Redesigning a helical minibinder for integration host factor subunit beta

A phenylalanine on one of the target's strands offers a binder two things at once: an aromatic ring to lean against and a backbone available for hydrogen bonds. The target is the beta subunit of integration host factor, a bacterial DNA-bending protein, and the binder has 87 residues.

Target sequence: MNRSELIEHLAAKKDISNKRAEEIVNIIFNSMADAMVGGERIEIRGLGSFVIKEYDTYTGRNPKTGEPITVRPKKLPFFKVGKELKEMVIG

Starting binder: MSMEELMEKSERLIRKYRKKLAKAKTPREAYELALEFNEKYNEILAKAAEEADGSEEDRMKIAELMFSLLNVMGAFKSKIKALIAAQ

Co-folded model of the target and the binder:
């Protein structure tokens, strides 16, 4: 289910306008994006979690000038599959 | 690779793995596909996070990628449950 499908589903299920459903969905997506910026872990019960990995600063090159530039440390998300799915299979 | 190309790549990966999931015959097969998908999708997500320019628009695209991953992982969980019930 993508963002547009979620908006339409929410509007129909809660009997609210598409505009109001969009506002709610945007609040949820902004909360997820803010958690990523703040480095917070996001637990999704029954599936796994999003974790932030930080990488060191490095020197790159400006592709237009060729001059060295310092690239800021990066915070990269990745999803860890929770043990629940594995336990379902081996259990 | 641009943010738009990464979004398109994620959609192609999702379509590929939804087809594979439909053909899965055992809970273990479906679980292994979930791990394989997750590894490949994390590569796309990492590249998208690197490409993002800090704008609200790009942050929302990252959130959309994250939500899409959860939706697909939910489909894998549902399939595993169905295959277990069929045993």
């Amino acid at each position: 289910m993508n963002r547009s499908e979620l908006i339409e589903h929410l509007a129909a299920k809660k009997d609210i306008s598409n505009k109001r459903a969009e506002e709610i969905v945007n609040i949820i997506f902004n909360s997820m994006a803010d958690a990523m910026v703040g480095g917070e872990r996001i637990e999704i019960r029954g599936l796994g979690s999003f974790v932030i990995k930080e990488y060191d600063t490095y020197t790159g090159r400006n592709p237009k000038t060729g001059e060295p530039i310092t690239v800021r440390p990066k915070k990269l998300p990745f999803f860890k599959v929770g043990k629940e799915l594995k336990e379902m299979v081996i259990g | 690779m641009s943010m738009e190309e990464l979004m398109e790549k994620s959609e192609r990966l999702i379509r590929k793995y939804r087809k594979k999931l439909a053909k899965a015959k055992t809970p273990r097969e479906a679980y292994e596909l979930a791990l394989e998908f997750n590894e490949k999708y994390n590569e796309i997500l990492a590249k998208a996070a690197e490409e993002a320019d800090g704008s609200e628009e790009d942050r929302m695209k990252i959130a959309e990628l994250m939500f899409s991953l959860l939706n697909v992982m939910g489909a894998f969980k549902s399939k595993i449950k169905a295959l277990i019930a069929a045993q």

That phenylalanine is the target's Phe79. The binder's second helix runs along its strand, while the third meets the target's helices and a nonpolar patch around Ile44 and Phe50. All structures and effects described here are predictions from a model, plausible but unverified by experiment. Each trial makes three edits to the binder's running best, so no edit can be judged alone.

With Glu39Asp, Met60Thr and Ala63Gly, the modelled complex seems more tightly bound. Methionine at 60 lay against the target's Phe29 and Asn30; threonine keeps Phe29, reaches Asn26 and hydrogen-bonds to Asn30. Gly63 gives up alanine's methyl contact with target Phe29, which may let the helix settle closer. Position 39 has no lasting contact either way. Elsewhere, binder Glu50 gains a salt bridge to target Lys74. All three edits enter the running best.

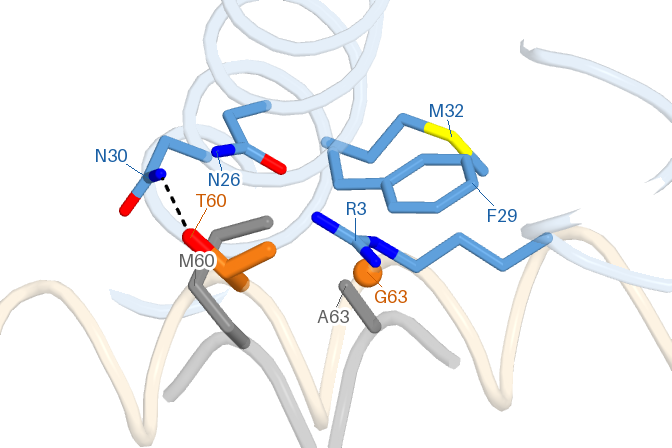
Met60Thr and Ala63Gly near the target's Asn26, Phe29 and Asn30, with old side chains gray, new ones orange and target residues blue. Each close-up shows one of several predicted models, with close polar atoms joined by dashes; the text goes by what most predictions agree on, which may be fewer bonds.

Next come Arg28Glu, Glu56Lys and Thr60Met, and the result is predicted to bind about as tightly as the running best. Position 28 touches target Val89 with either charge, and Lys56 loses a faint contact with target Asn30. Methionine at 60 drops the hydrogen bond to Asn30 but keeps Asn26 and Phe29, suggesting that this bond is dispensable. The edits are not kept.

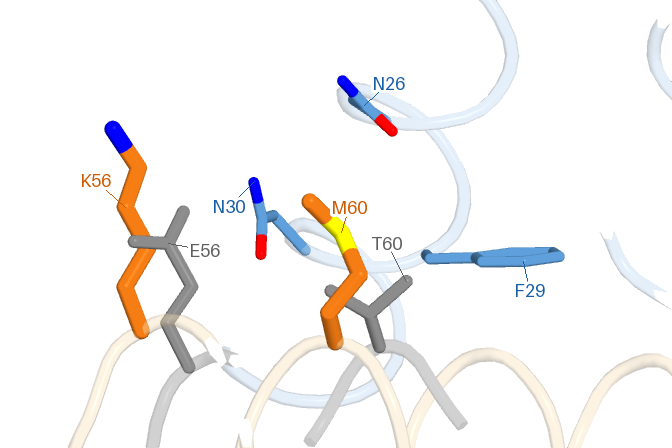
Thr60Met and Glu56Lys beside the target's Asn26, Phe29 and Asn30.

Applied to this binder, Ala46Leu, Leu69Phe and Lys77Asn are predicted to be very detrimental to binding. Lys77 stretched past the target's Leu47, Leu85 and Met88 and hydrogen-bonded to the backbone of Gly46. The shorter asparagine loses that bond and Met88, a plausible cost. The larger residues at 46 and 69 find no new partners, and binder Leu45 leaves target Phe50 and Pro77. The running best stands.

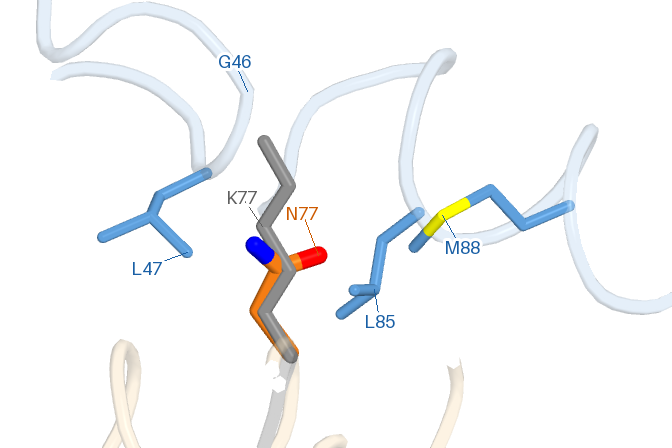
Lys77Asn with the target's Gly46, Leu47, Leu85 and Met88.

The Asn38Arg, Met66Arg and Ile84Leu variant's predicted grip is much looser than before. Met66 nestled among the target's Met32, Met36 and Phe50; arginine keeps only Phe50 and brings a charge into an oily patch, which is usually costly. Arg38 forfeits asparagine's hydrogen bond to the backbone of target Phe79, while Leu84 still touches target Met88. The variant is dropped.

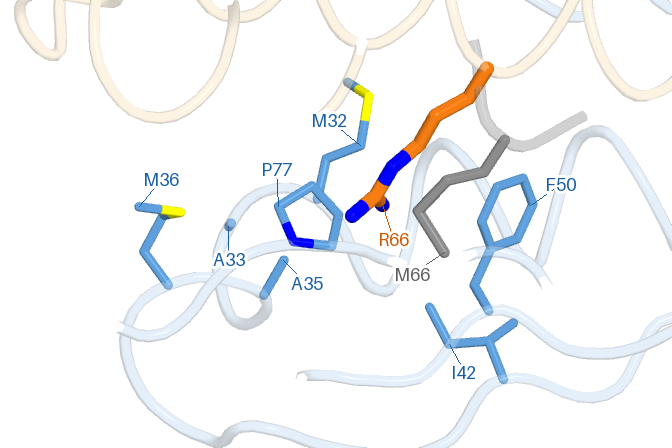
Met66Arg among the target's Met32, Met36, Ile42 and Phe50.

For Asn38Leu, Gly63Trp and Leu70Phe, the computed outcome is strongly negative for binding. Leu38 has no polar group to bond with the backbone of target Phe79. Trp63 spreads over the target's Phe29, Met32, Ala33 and Met36, and Phe70 trades target Phe50 and Phe79 for Ile28 and Leu47. The binder's second helix loses contacts too, so the added bulk may wedge the partners apart. Nothing carries forward.

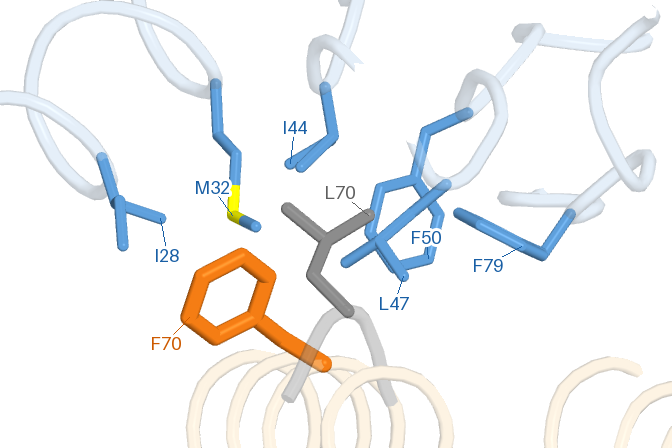
Leu70Phe with the target's Ile28, Ile44, Leu47, Phe50 and Phe79.

In the model, Tyr17Phe, Arg28Glu and Gly63Phe probably leave the binder holding the target less tightly. Position 17 is away from the interface, and Glu28 still meets target Val89. Phe63 reaches the target's Leu6, Val25, Ile28 and Phe29, but the binder shifts and loses its salt bridges to target Lys74 and Asp34. A ring at 63 apparently fits only if the binder moves. These edits are set aside.

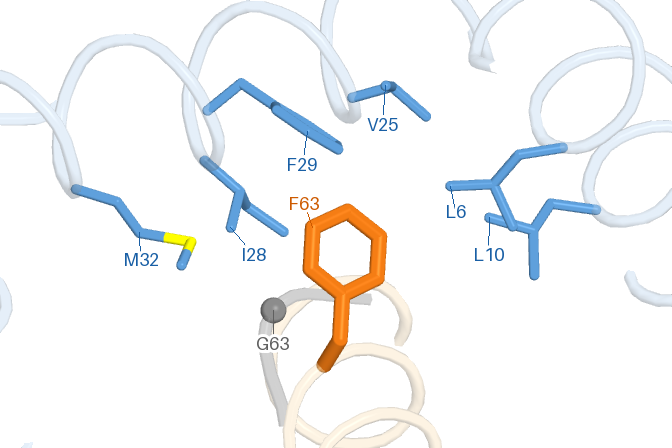
Gly63Phe near the target's Leu6, Val25, Ile28 and Phe29.

With Leu45Phe, Glu64Asp and Lys81Val, the predicted complex seems more loosely bound. Phe45 meets the same target residues as leucine, Phe50 and Pro77, and Val81 retains target Met88. Asp64 forms a salt bridge with target Arg3 but, one carbon shorter than glutamate, no longer touches Phe29. Binder Thr60 also loses its hold on the helix bearing Phe29, which may outweigh the new charge pair. The running best is unchanged.

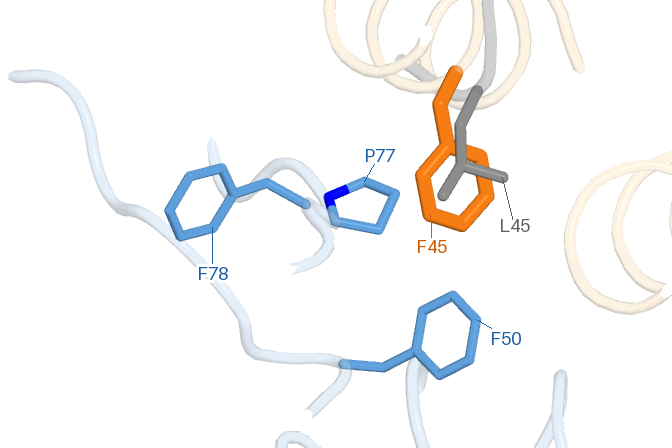
Leu45Phe beside the target's Phe50, Pro77 and Phe78.

The edits under evaluation are now Gly63Gln, Leu70Tyr and Gly74Lys, and they give a looser predicted binder than the running best. Gln63 rests on target Phe29. Tyr70 abandons the target's Phe50 and Phe79 for Ile24 and Leu47, while Lys74 on the binder places a positive charge near target Arg20, where repulsion is likely. Binder Thr60 moves over to target Met1, suggesting a displaced helix. None is retained.

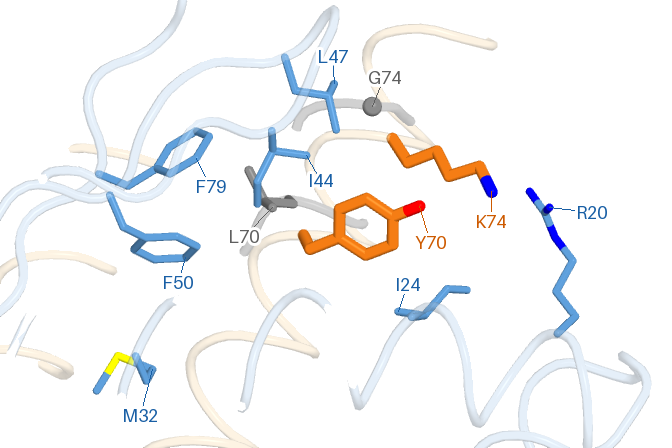
Leu70Tyr and Gly74Lys with the target's Arg20, Ile24, Ile44, Leu47 and Phe50.

Together, Asn38Ser, Glu50Arg and Glu64Tyr are predicted to be detrimental to binding. Serine at 38 is polar but seemingly too short to bond with the backbone of target Phe79, and it only grazes Val81. Reversing the charge at binder position 50 removes the salt bridge to target Lys74. Tyr64 adds target Asn2 to its contacts with Arg3 and Phe29, evidently without making up the difference. The edits are discarded.

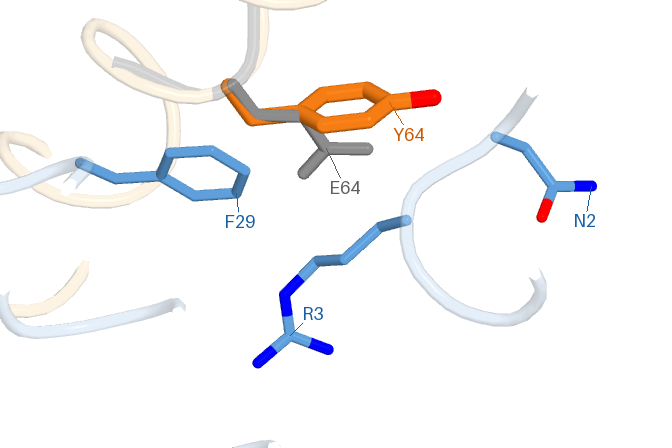
Glu64Tyr beside the target's Asn2, Arg3 and Phe29.

The Arg28Gln, Leu45Glu and Glu64Leu variant has a looser computed grip than the running best. Gln28 still touches target Val89. Glu45 scarcely reaches the target's Phe50 and Pro77, nonpolar rings that offer a carboxylate little. Leu64 has no persistent contact where glutamate met target Arg3 and Phe29. Both helices thus give up interface, and the variant is not kept.

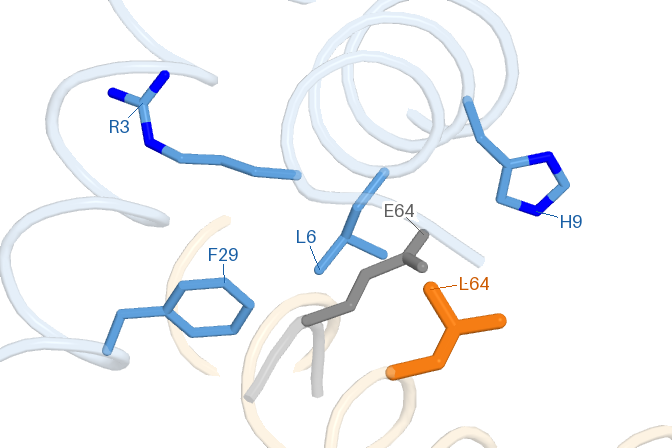
Glu64Leu near the target's Arg3, Leu6, His9 and Phe29.

Computed against the running best, Leu45Tyr, Ala46Leu and Leu70Phe come out strongly negative for binding. Tyr45 keeps target Phe50 and Pro77, Leu46 adds target Tyr55, and Phe70 gains target Met32 but loses Phe79. Nearby, binder Ala49 and Glu50 lose their contacts with the target's Pro77, Leu76 and Lys74. Three enlarged side chains may lift the end of the second helix off the strand. The running best remains.

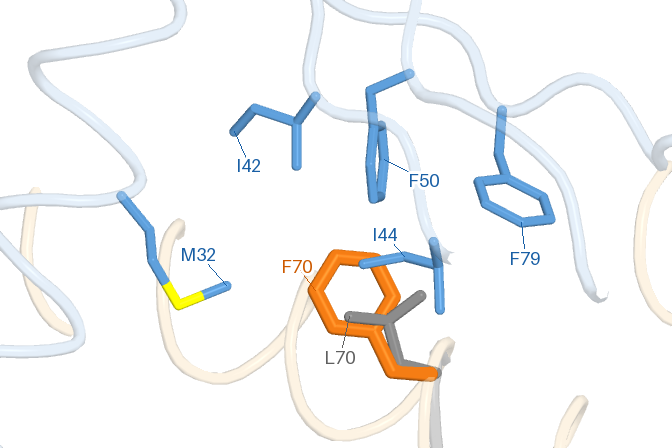
Leu70Phe among the target's Met32, Ile44, Phe50 and Phe79.

Arg28Lys, Glu56Ser and Arg59Lys probably leave predicted binding about as tight as before. Lys28 keeps target Val89, and Lys59 preserves arginine's salt bridge to target Asp34. The hydrogen bond from 59 to target Asn30 goes, but Ser56 now bonds to that residue. This polar edge seems to accept several arrangements. With no clear gain, the edits are left behind.

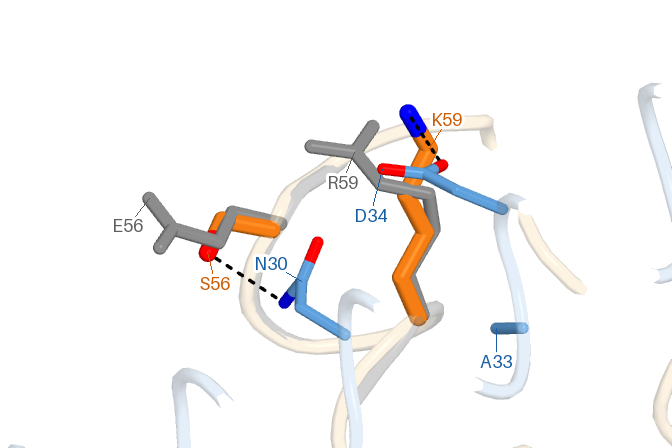
Arg59Lys and Glu56Ser with the target's Asn30, Ala33 and Asp34.

With Arg28Leu, Leu69His and Asn71His, the complex is predicted to be more tightly bound. Leu28 offers target Val89 a fully nonpolar neighbor. His69 keeps target Phe50 and Phe79, now meeting them with a compact ring, and His71 rests against target Met1 in place of asparagine's backbone hydrogen bond. Binder Glu56 gains a hydrogen bond to target Asn30, and binder Met73 reaches target Phe79. These modest changes do not reveal which edit matters. All three join the running best.

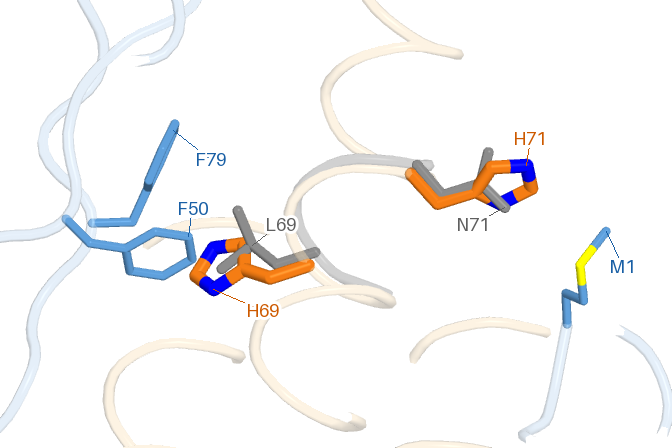
Leu69His and Asn71His with the target's Met1, Phe50 and Phe79.

Evaluated next are Tyr31Trp, Phe67Leu and Lys77Leu, which yield a far looser predicted binder than the running best. Trp31 adds target Ile90 to tyrosine's contacts. Leu67 keeps target Leu6 but loses Phe29 and Met32, which the broader ring covered. Leu77 preserves the target's Leu47, Leu85 and Met88 yet cannot bond to Gly46. That bond also vanished with asparagine at 77, suggesting that lysine's amino tip matters. The variant is dropped.

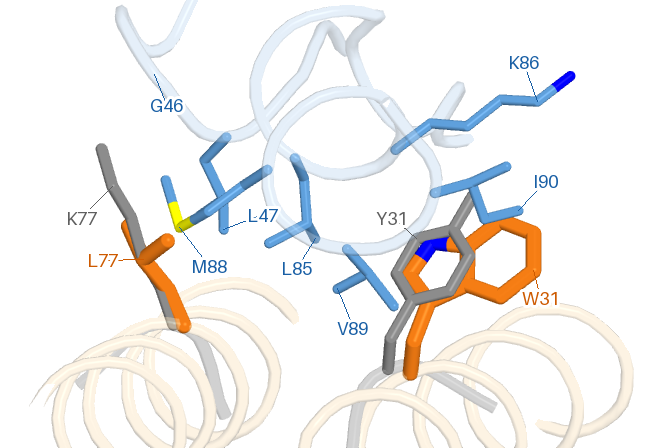
Lys77Leu and Tyr31Trp near the target's Gly46, Leu85, Met88, Val89 and Ile90.

Applied to the running best, Tyr31Asp, His71Ile and Ile84Met are expected to weaken binding. Tyrosine at 31 spanned the target's Leu85, Lys86 and Val89, whereas the small, charged aspartate reaches only Val89. Ile71 loses target Met1, and Met84 keeps target Met88. Binder Ile80 also parts from target Leu85, so thinner coverage of the target's last helix is a likely cause. The edits are not adopted.

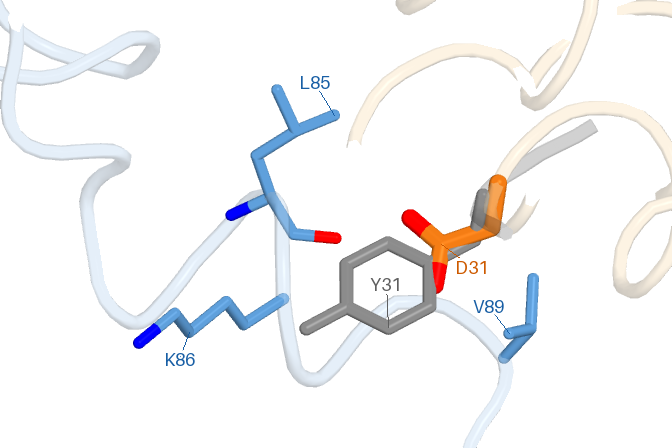
Tyr31Asp beside the target's Leu85, Lys86 and Val89.

The Ala49Val, Glu50Asp and Glu64Ala variant's modelled grip is looser than before. Val49 adds target Leu76 to Pro77, but the shortened Asp50 loses target Lys74 and only brushes Leu76. Ala64 keeps target Phe29 while giving up Arg3, including a hydrogen bond to its backbone. Both glutamates seem to be useful for their reach. The running best holds.

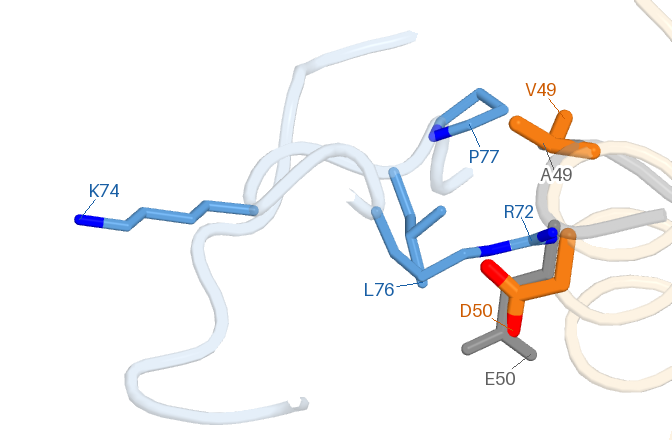
Glu50Asp and Ala49Val with the target's Lys74, Leu76 and Pro77.

For Ile62Val, Met66Trp and Lys81Trp, the computed effect on binding is strongly negative. Val62 loses target Ala33, and Trp81 meets only target Met88, as lysine did. Trp66 keeps the target's Met32, Met36 and Phe50 and adds Ile42. The contacts alone do not explain so large a decline, though a rigid indole may fit poorly where methionine could flex. None of these edits is kept.

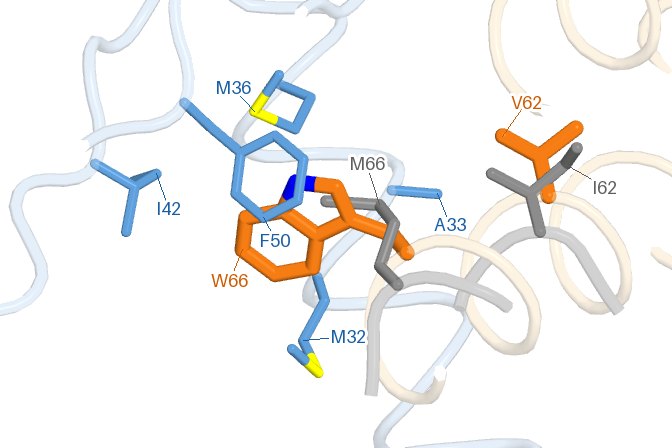
Met66Trp and Ile62Val among the target's Met32, Ala33, Met36, Ile42 and Phe50.

Thr60Arg, His69Trp and Ile84Met probably leave the binder much less tightly bound in the model. Arg60 loses target Phe29 and brings its positive charge close to target Arg3. Trp69 finds no partners beyond target Phe50 and Phe79, while binder Met73 loses Phe79, perhaps through crowding. Met84 now only skims target Met88. The running best stays.

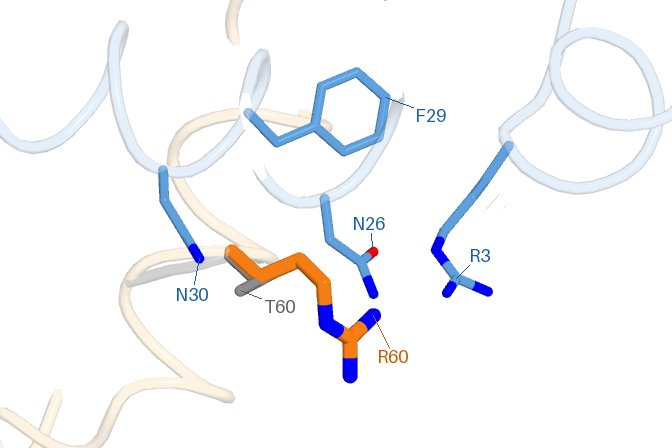
Thr60Arg near the target's Arg3, Asn26, Phe29 and Asn30.

With Pro27Met, Asn42Val and Lys81Leu, the computed complex seems more loosely bound. Met27 and Leu81 keep their respective target partners, Val89 and Met88. Val42 still touches the target's Phe78 and Phe79 but cannot make asparagine's hydrogen bond to the Phe79 backbone, which may leave a polar group unsatisfied. Binder Met73 also exchanges target Leu47 and Phe79 for Val81. These edits are set aside.

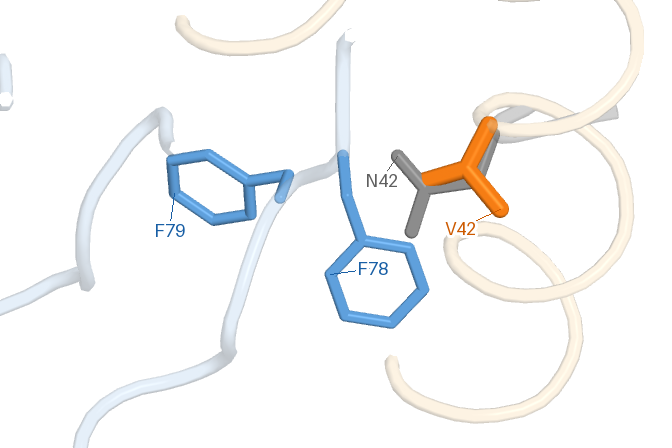
Asn42Val beside the target's Phe78 and Phe79.

The best design overall carries Arg28Leu, Glu39Asp, Met60Thr, Ala63Gly, Leu69His and Asn71His. It is predicted to bind more tightly than the starting binder, and the model is confident in its interface.

Final binder: MSMEELMEKSERLIRKYRKKLAKAKTPLEAYELALEFNDKYNEILAKAAEEADGSEEDRTKIGELMFSHLHVMGAFKSKIKALIAAQ

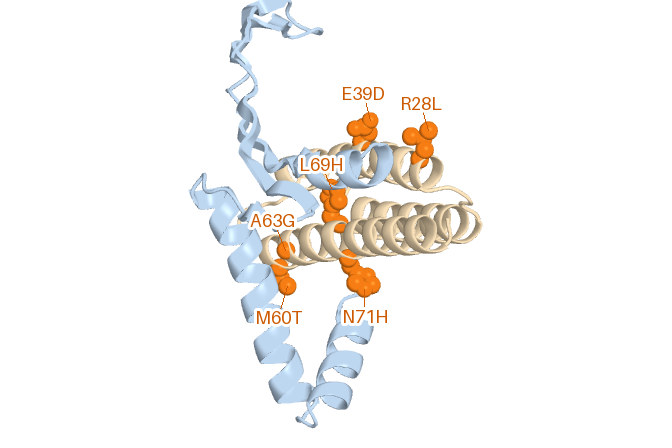
The whole final complex, with the target pale blue, the binder pale orange and side chains that differ from the start as orange spheres.

The predictions favor a snug nonpolar core held in place by hydrogen bonds to the target's backbone, although each preference is inferred from grouped edits. The binder's Asn38 and Asn42 supply those bonds at target Phe79, and its Lys77 supplies one at target Gly46. In the core, the model prefers leucines at binder positions 45 and 70, a flexible methionine at 66 and a compact residue such as histidine at 69, all around target Phe50. Binder Phe67 covers the target's Leu6, Phe29 and Met32, while binder Tyr31, Leu28, Ile80 and Ile84 cover the target's last helix, from Leu85 to Val89. Position 63 is best kept tiny, and the binder's glutamates at 50 and 64 suit the target's Lys74 and Arg3. Positions 28, 56 and 59 appear more forgiving.

The predictions disfavor large rings at binder positions 45, 63, 66, 69 and 70, charges in the nonpolar core, positive side chains near the target's Arg3 or Arg20, and any edit that removes a hydrogen bond to the backbone of target Phe79 or Gly46. Against this target, a side chain that touches more residues often comes with weaker predicted binding, so fit appears to matter more than size.